Engineer: The site centres on an isoleucine near the end of a helix, in a DUF4376 domain-containing protein from Pseudomonadota. The binder is a nanobody.

The target: MAYELHIERRSHELTIAEWQTAVIQLDGVRLANNDSSAVNPSTGEVISMANRDGVAEILLESGEWATCFHFVRGQISFRATATISMASDPAHIAAAKLATALGAEIVGDEGETYDWQVG

The starting design: QVQLVESGGGLVQAGGSLRLSCAASGRTDSIYIMGWFRQAPGKERDIVAAINEKKKKIYYADSVKGRFTISRDNAKNTVYLQMNSLKPEDTAVYYCNAHDPSPPGVLEGSSWGQGTQVTVSS

A model of the two together, with the target as the first chain:
Amino acid sequence: MAYELHIERRSHELTIAEWQTAVIQLDGVRLANNDSSAVNPSTGEVISMANRDGVAEILLESGEWATCFHFVRGQISFRATATISMASDPAHIAAAKLATALGAEIVGDEGETYDWQVG
Amino acid sequence: QVQLVESGGGLVQAGGSLRLSCAASGRTDSIYIMGWFRQAPGKERDIVAAINEKKKKIYYADSVKGRFTISRDNAKNTVYLQMNSLKPEDTAVYYCNAHDPSPPGVLEGSSWGQGTQVTVSS
């Protein structure tokens, strides 16, 4: 079962402008603007995704960019992959940097907090 | 806090040009990134362009690349947005923004200007 993590600020909600600014100042993370879409791997068809505002991609070790972060109701959601707790995981690295830049915490679905270090 | 004042908006024909200015005053010594956002009716503010002085990097949204140019005059703490080849979809209120993402704390409060209307007629 996929598990989600959140970047959130307990004192007040994140704004989309704060989110976008944090993303553009980091390496290895980028905003998914006008071509925020999914490609069907079986057919090659491009599927347009609704509500692309506030979506960010991370650079994988393969050199490919993958959708990772979604801005939703004043916080950021991202999927906890099997390797998410490893400091070498690209999503882990990006989330730690983003949470630090936003003065935010990384929180699991059950309210557990994660103290990932910016390396 | 930082005060931001935008100017240069107006009505222009499609294909035309405008130059927006944003003058920063007040506590400007910590400003690290300045940029332009725009808000069309019924939409959230969305980033257009930003300049990061410490990293010497400039960001442009895909929809404006090649048409818009952001620049900054550090002596005047003023950022400019040169908008060329304007299209009706560029119609929006344009807001200037300044940020200081300080490591031990919350991003120093986003400072916003009052906005300047840009209307591009077909």
């Amino acid at each position: 079962m996929a598990y989600e993590l959140h970047i959130e600020r307990r004192s007040h909600e994140l704004t989309i402008a704060e989110w976008q600014t944090a993303v553009i100042q980091l390496d290895g993370v980028r905003l998914a603007n006008n071509d925020s879409s999914a490609v069907n791997p079986s057919t090659g068809e491009v599927i347009s995704m609704a509500n692309r505002d506030g979506v960010a991609e991370i650079l994988l070790e393969s050199g490919e960019w993958a959708t990772c972060f979604h801005f939703v109701r004043g916080q950021i959601s991202f999927r906890a992959t099997a390797t998410i707790s490893m400091a070498s995981d690209p999503a882990h690295i990006a989330a730690a940097k983003l949470a630090t830049a936003l003065g935010a915490e990384i929180v699991g679905d059950e309210g557990e907090t994660y103290d990932w270090q910016v390396g | 806090q930082v005060q931001l004042v935008e100017s240069g908006g107006g009505l222009v024909q499609a294909g035309g040009s405008l130059r927006l200015s944003c003058a920063a005053s007040g506590r400007t010594d910590s400003i690290y990134i300045m940029g332009w956002f725009r808000q069309a009716p019924g939409k959230e503010r969305d980033i257009v362009a930003a300049i990061n002085e410490k990293k010497k990097k400039i960001y442009y949204a895909d929809s404006v690349k090649g048409r818009f140019t952001i620049s900054r005059d550090n002596a005047k703490n003023t950022v400019y947005l040169q908008m060329n080849s304007l299209k009706p979809e560029d119609t929006a209120v344009y807001y200037c923004n300044a940020h200081d993402p300080s490591p031990p704390g919350v991003l120093e409060g986003s400072s916003w200007g009052q906005g300047t209307q840009v209307t591009v007629s077909s």

How do they meet?

Analyst: That isoleucine, target Ile24, lies against binder Ile33, Ile47 and Tyr59, while the nanobody framework hydrogen-bonds to target Gln20. Numbering is sequential along each chain, without an antibody scheme. All structures and outcomes here are computed predictions, not measurements.

Engineer: What happens with binder Lys55 to Phe, in CDR2?

Analyst: Predicted affinity rises, and this variant becomes the baseline. The lysine only grazes target Gln25, whereas the ring rests on Leu26 and Asp27 in the loop after the helix, which may suit a nonpolar partner. Among other shifts, binder Asn52 gains a hydrogen bond to the backbone of target Ile24, while binder Tyr59 loses its packing there.

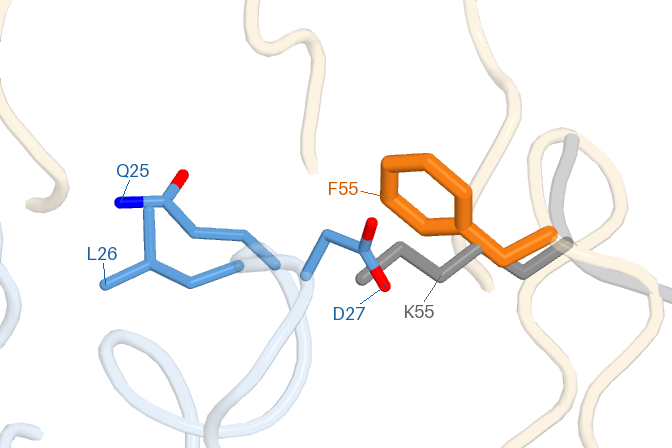
Lys55 to Phe, with the old side chain gray, the new one orange, and target Gln25, Leu26 and Asp27 blue. Only one of the repeated predictions is pictured each time, with dashes for its possible hydrogen bonds; the text follows the consensus of the predictions, so the two can differ.

Engineer: And Pro101 to Ser with Gly105 to Asn, both in CDR3?

Analyst: This is a better predicted binder, so both carry forward. Ser101 loses proline's faint contact with target Gln25, and Asn105 only brushes target Ala101, much as glycine does. The contacts don't explain the gain, and neither change can be credited alone.

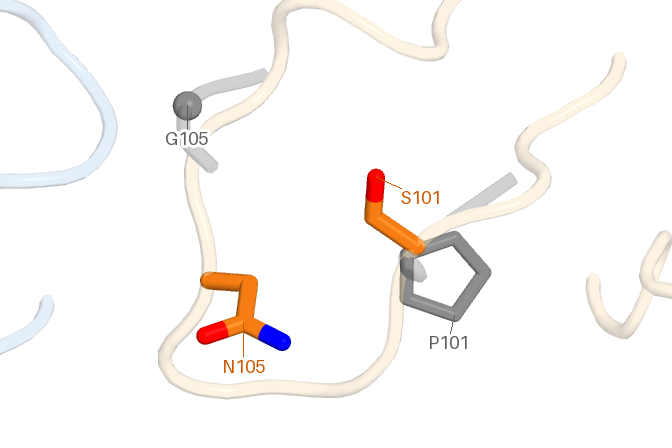
Pro101 to Ser and Gly105 to Asn, with no target residue near enough to draw.

Engineer: What about Phe55 to Lys with Leu107 to Val, in CDR3?

Analyst: Predicted affinity is lower, so the baseline stays. Lys55 forms a salt bridge with target Asp27, and Val107 sits more closely on target Glu18 than leucine does. But the ring's packing goes, as do hydrogen bonds from binder Asn52 and His99 to target Ile24 and Gln25. Those losses may outweigh the gains.

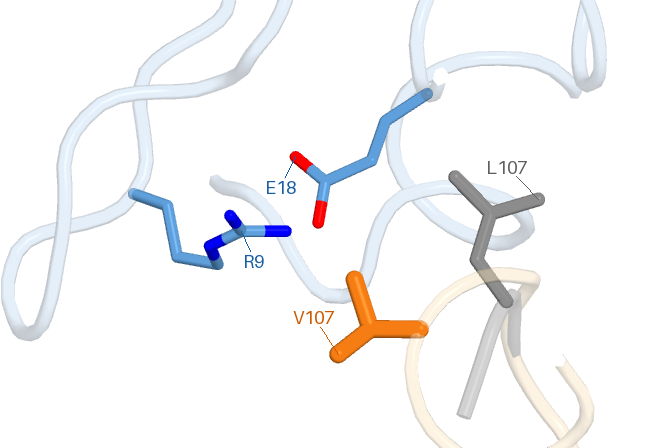
Leu107 to Val, with target Arg9 and Glu18.

Engineer: Suppose Phe55 to Lys comes with His99 to Asp, in CDR3?

Analyst: That variant is far less likely to bind, by the model, and is dropped. In the baseline, His99 lies against target Thr21 and hydrogen-bonds to Gln25. The variant has no reliable placement, so its contacts are unknown. A carboxylate may be unwelcome near target Glu18, but the two changes aren't separated.

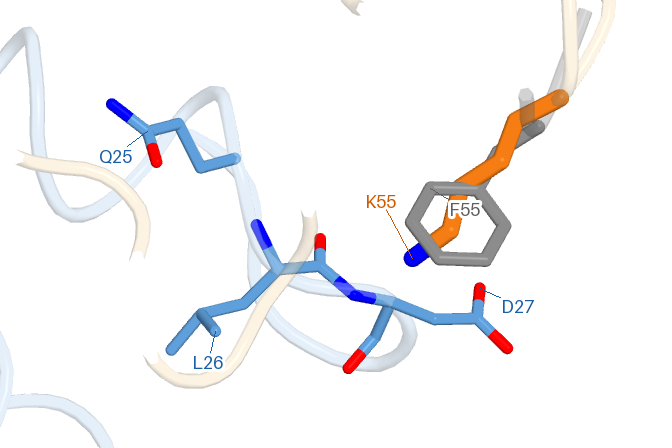
Phe55 to Lys laid onto the baseline pose, with target Gln25, Leu26 and Asp27.

Engineer: How does Asn97 to Asp fare, at the base of CDR3?

Analyst: Predicted affinity falls sharply, and the baseline stands. Asn97 lightly touches target Thr21, and with aspartate the model cannot settle on a pose. The side chains are nearly the same size, so the likely problem is a charge in a sheltered spot.

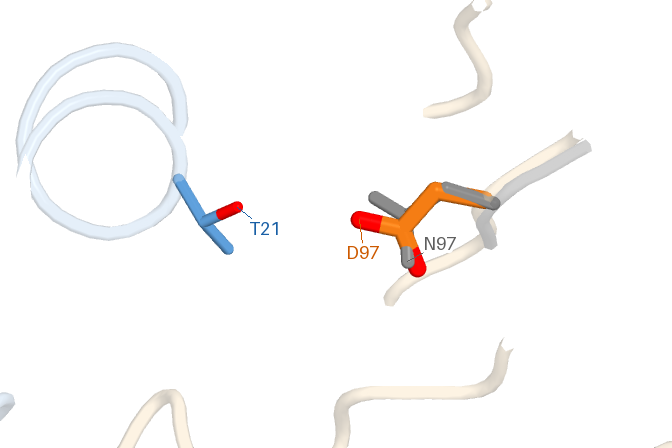
Asn97 to Asp, beside target Thr21.

Engineer: And Asn97 to Leu?

Analyst: Predicted affinity rises sharply, and Leu97 joins the baseline. It too only skims target Thr21, though binder Trp112 now rests on target Ala17. Direct contact explains little. Together with the aspartate result, this suggests the position prefers a nonpolar side chain, which is cheaper to shield from water.

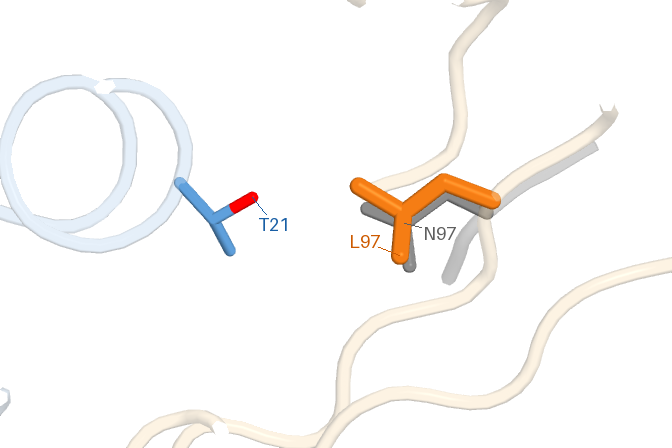
Asn97 to Leu, beside target Thr21.

Engineer: What does Phe55 to Lys do alone?

Analyst: It gives a poorer predicted binder, so Phe55 stays. Lysine lies along target Asp27 and forms a salt bridge with it, but gives up target Leu26, and binder His99 loses its packing on target Thr21. An exposed charge pair apparently doesn't repay the lost nonpolar contact.

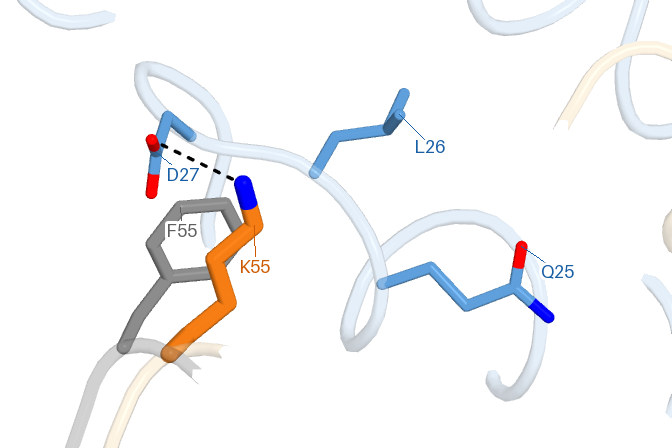
Phe55 to Lys, with target Gln25, Leu26 and Asp27.

Engineer: What about Asn105 to Ser, in CDR3?

Analyst: Predicted affinity is about the same, and Asn105 is retained. Asparagine grazes the target from Thr100 to Gly103, and serine grazes just Thr100 and Ala101. Either small polar residue seems adequate at this edge.

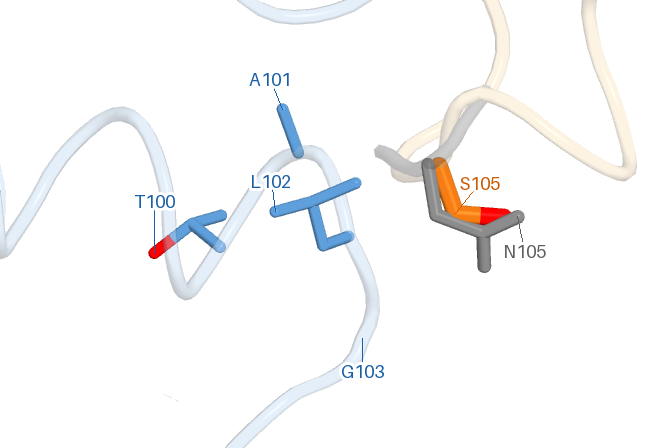
Asn105 to Ser, with target Thr100, Ala101, Leu102 and Gly103.

Engineer: And next door, Pro104 to Ile?

Analyst: The variant is about as likely to bind, by the model, so Pro104 remains. Proline has only glancing contact with target Thr100 and Ala101. Isoleucine leans on Ala101, and its backbone hydrogen-bonds to target Gln25. Added contacts need not mean a predicted gain.

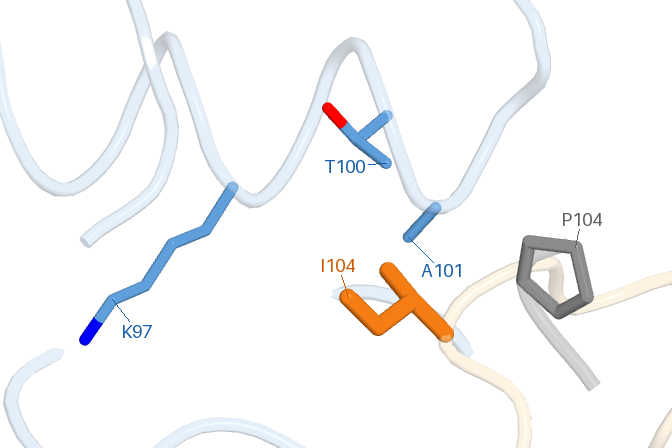
Pro104 to Ile, with target Lys97, Thr100 and Ala101.

Engineer: How about His99 to Leu with Leu107 to Lys?

Analyst: Together they are expected to hurt greatly, and neither is kept. The nanobody adopts a different pose. Leu99 meets target Glu18, Thr21 and Ala22, but cannot make histidine's hydrogen bond to Gln25. Binder residue 107 leaves target Glu18, and its backbone bonds to target Ser11 and His12. Either change could drive the shift.

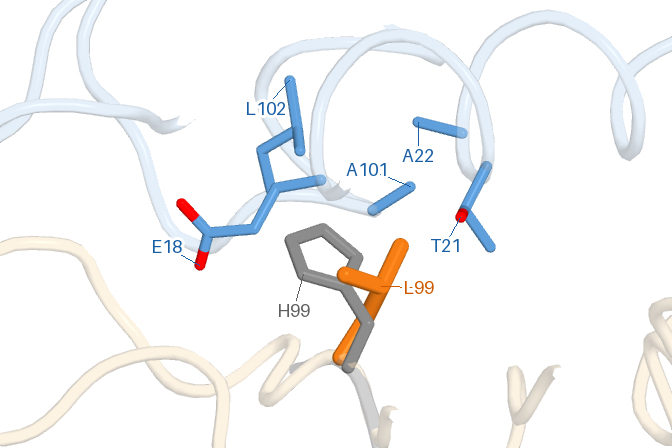
His99 to Leu, with target Glu18, Thr21, Ala22, Ala101 and Leu102.

Engineer: What follows from Phe55 to Lys with Asn105 to Gly?

Analyst: Predicted affinity is much lower, and the baseline holds. Lys55 again trades target Leu26 for a salt bridge with Asp27. Gly105 gains a backbone hydrogen bond with target Thr100, which binder Pro104 now rests on. Yet the fall exceeds that of Lys55 alone, so glycine seems to add a cost here, perhaps by loosening the loop.

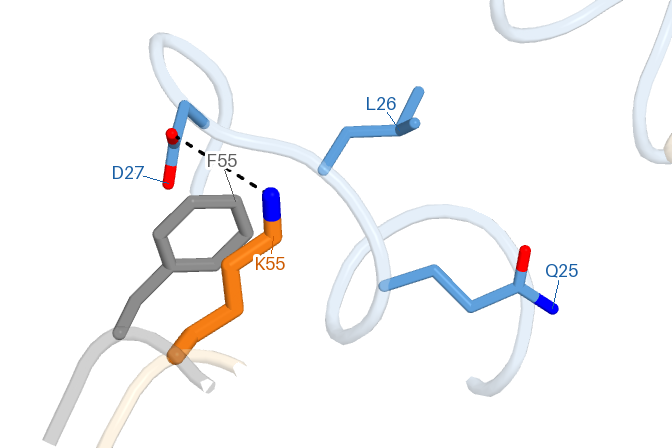
Phe55 to Lys, near target Gln25, Leu26 and Asp27.

Engineer: And Asn52 to Glu, in CDR2?

Analyst: It is a far poorer predicted binder and is set aside. Asn52 hydrogen-bonds to the backbone of target Ile24, while the variant has no dependable pose. An amide can donate to the free carbonyls at a helix end, whereas glutamate cannot and would probably be repelled.

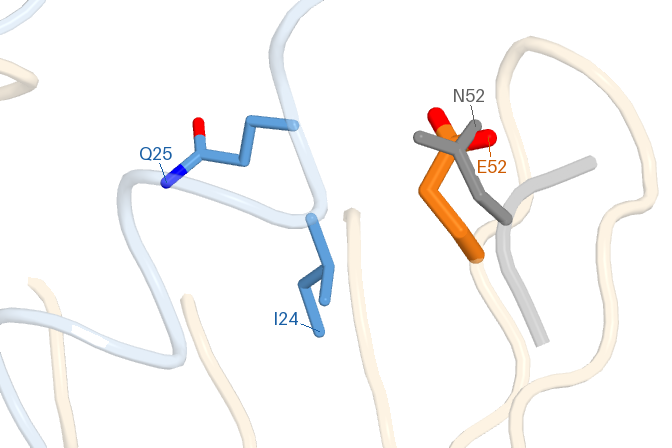
Asn52 to Glu, with target Ile24 and Gln25.

Engineer: What about Lys57 to Glu, in CDR2, with Leu97 to Trp?

Analyst: Predicted affinity falls steeply, so neither carries forward. In the baseline, Lys57 just reaches target Asp27 and Leu97 just reaches target Thr21. The variant's placement is uncertain. Glutamate might repel Asp27 and tryptophan might be too bulky, but their shares can't be separated.

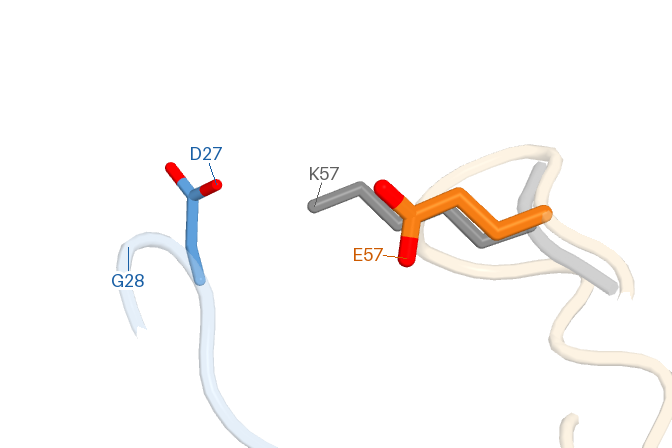
Lys57 to Glu, with target Asp27 and Gly28.

Engineer: How does Phe55 to Leu compare?

Analyst: Predicted affinity is essentially level, and Phe55 stays. Leucine covers target Leu26 and Asp27 as the ring does. Since lysine fares worse, nonpolar bulk seems to matter more than aromaticity.

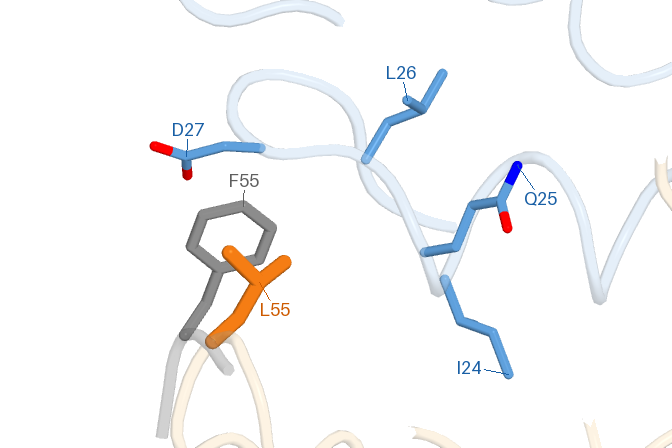
Phe55 to Leu, with target Ile24, Gln25, Leu26 and Asp27.

Engineer: And Tyr59 to Val, in CDR2, with Pro103 to Tyr, in CDR3?

Analyst: The pair is expected to help and enters the baseline. Tyr59 rests on target Leu31, whereas valine only brushes it and Ile24. Tyr103 grazes target Gln25, where proline has no lasting contact. Meanwhile binder Lys57 settles on target Ile24 and hydrogen-bonds to the backbones of Val23 and Ile24. The smaller valine may make room for it, though neither change is isolated.

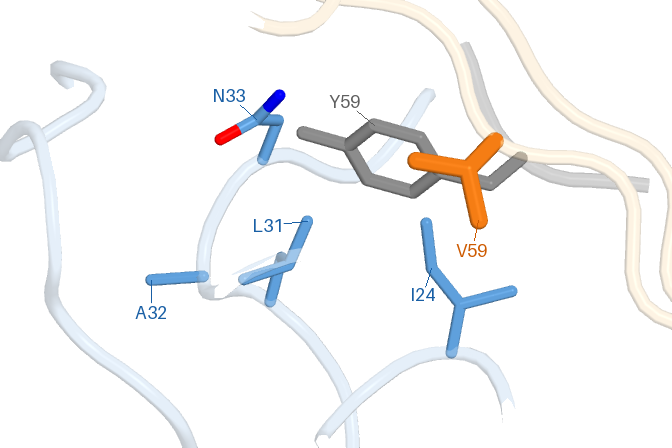
Tyr59 to Val, with target Ile24, Leu31, Ala32 and Asn33.

Engineer: Which design comes out best overall?

Analyst: That one, a far better predicted binder than the start. It carries Phe55, Val59, Leu97, Ser101, Tyr103 and Asn105.

Its sequence: QVQLVESGGGLVQAGGSLRLSCAASGRTDSIYIMGWFRQAPGKERDIVAAINEKFKKIVYADSVKGRFTISRDNAKNTVYLQMNSLKPEDTAVYYCLAHDSSYPNVLEGSSWGQGTQVTVSS

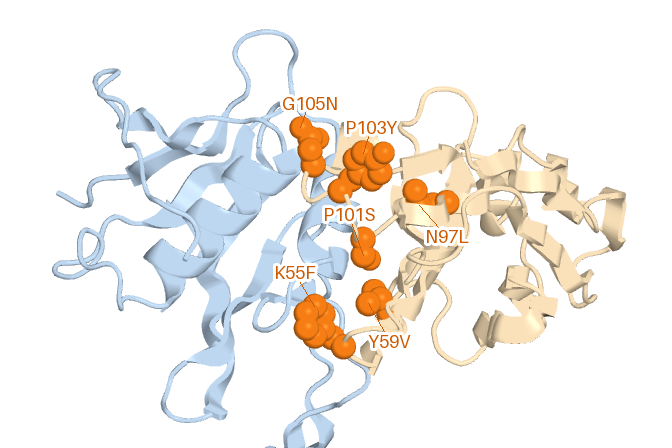
The final complex, with the target pale blue, the binder pale orange, and side chains that differ from the start as orange spheres.

Engineer: So what does this target want from a binder?

Analyst: The predictions favor covering its helix and offering hydrogen bonds at the helix end. Binder Phe37, Glu44, Asp46, Ile47 and Trp112 hold target Ile16, Ala17 and Gln20, with binder Ile33 and Ile47 on target Ile24. Binder Val106 and Leu107 cover target Glu18, and Val106 also reaches target Ala101. Of these binder positions, only 107 is varied.

At the helix end, they favor donors: binder Asn52 and Lys57 for the backbone around target Ile24, and binder His99 for target Gln25, though the evidence for 57 and 99 comes from paired changes. They also favor nonpolar side chains, with Phe or Leu at binder position 55 and Leu at 97.

They disfavor acids at binder positions 52 and 97, and lysine at 55 despite its salt bridge. Glu57, Trp97, Gly105 and replacements of binder His99 or Leu107 are suspect too, with less certainty because each comes with another change.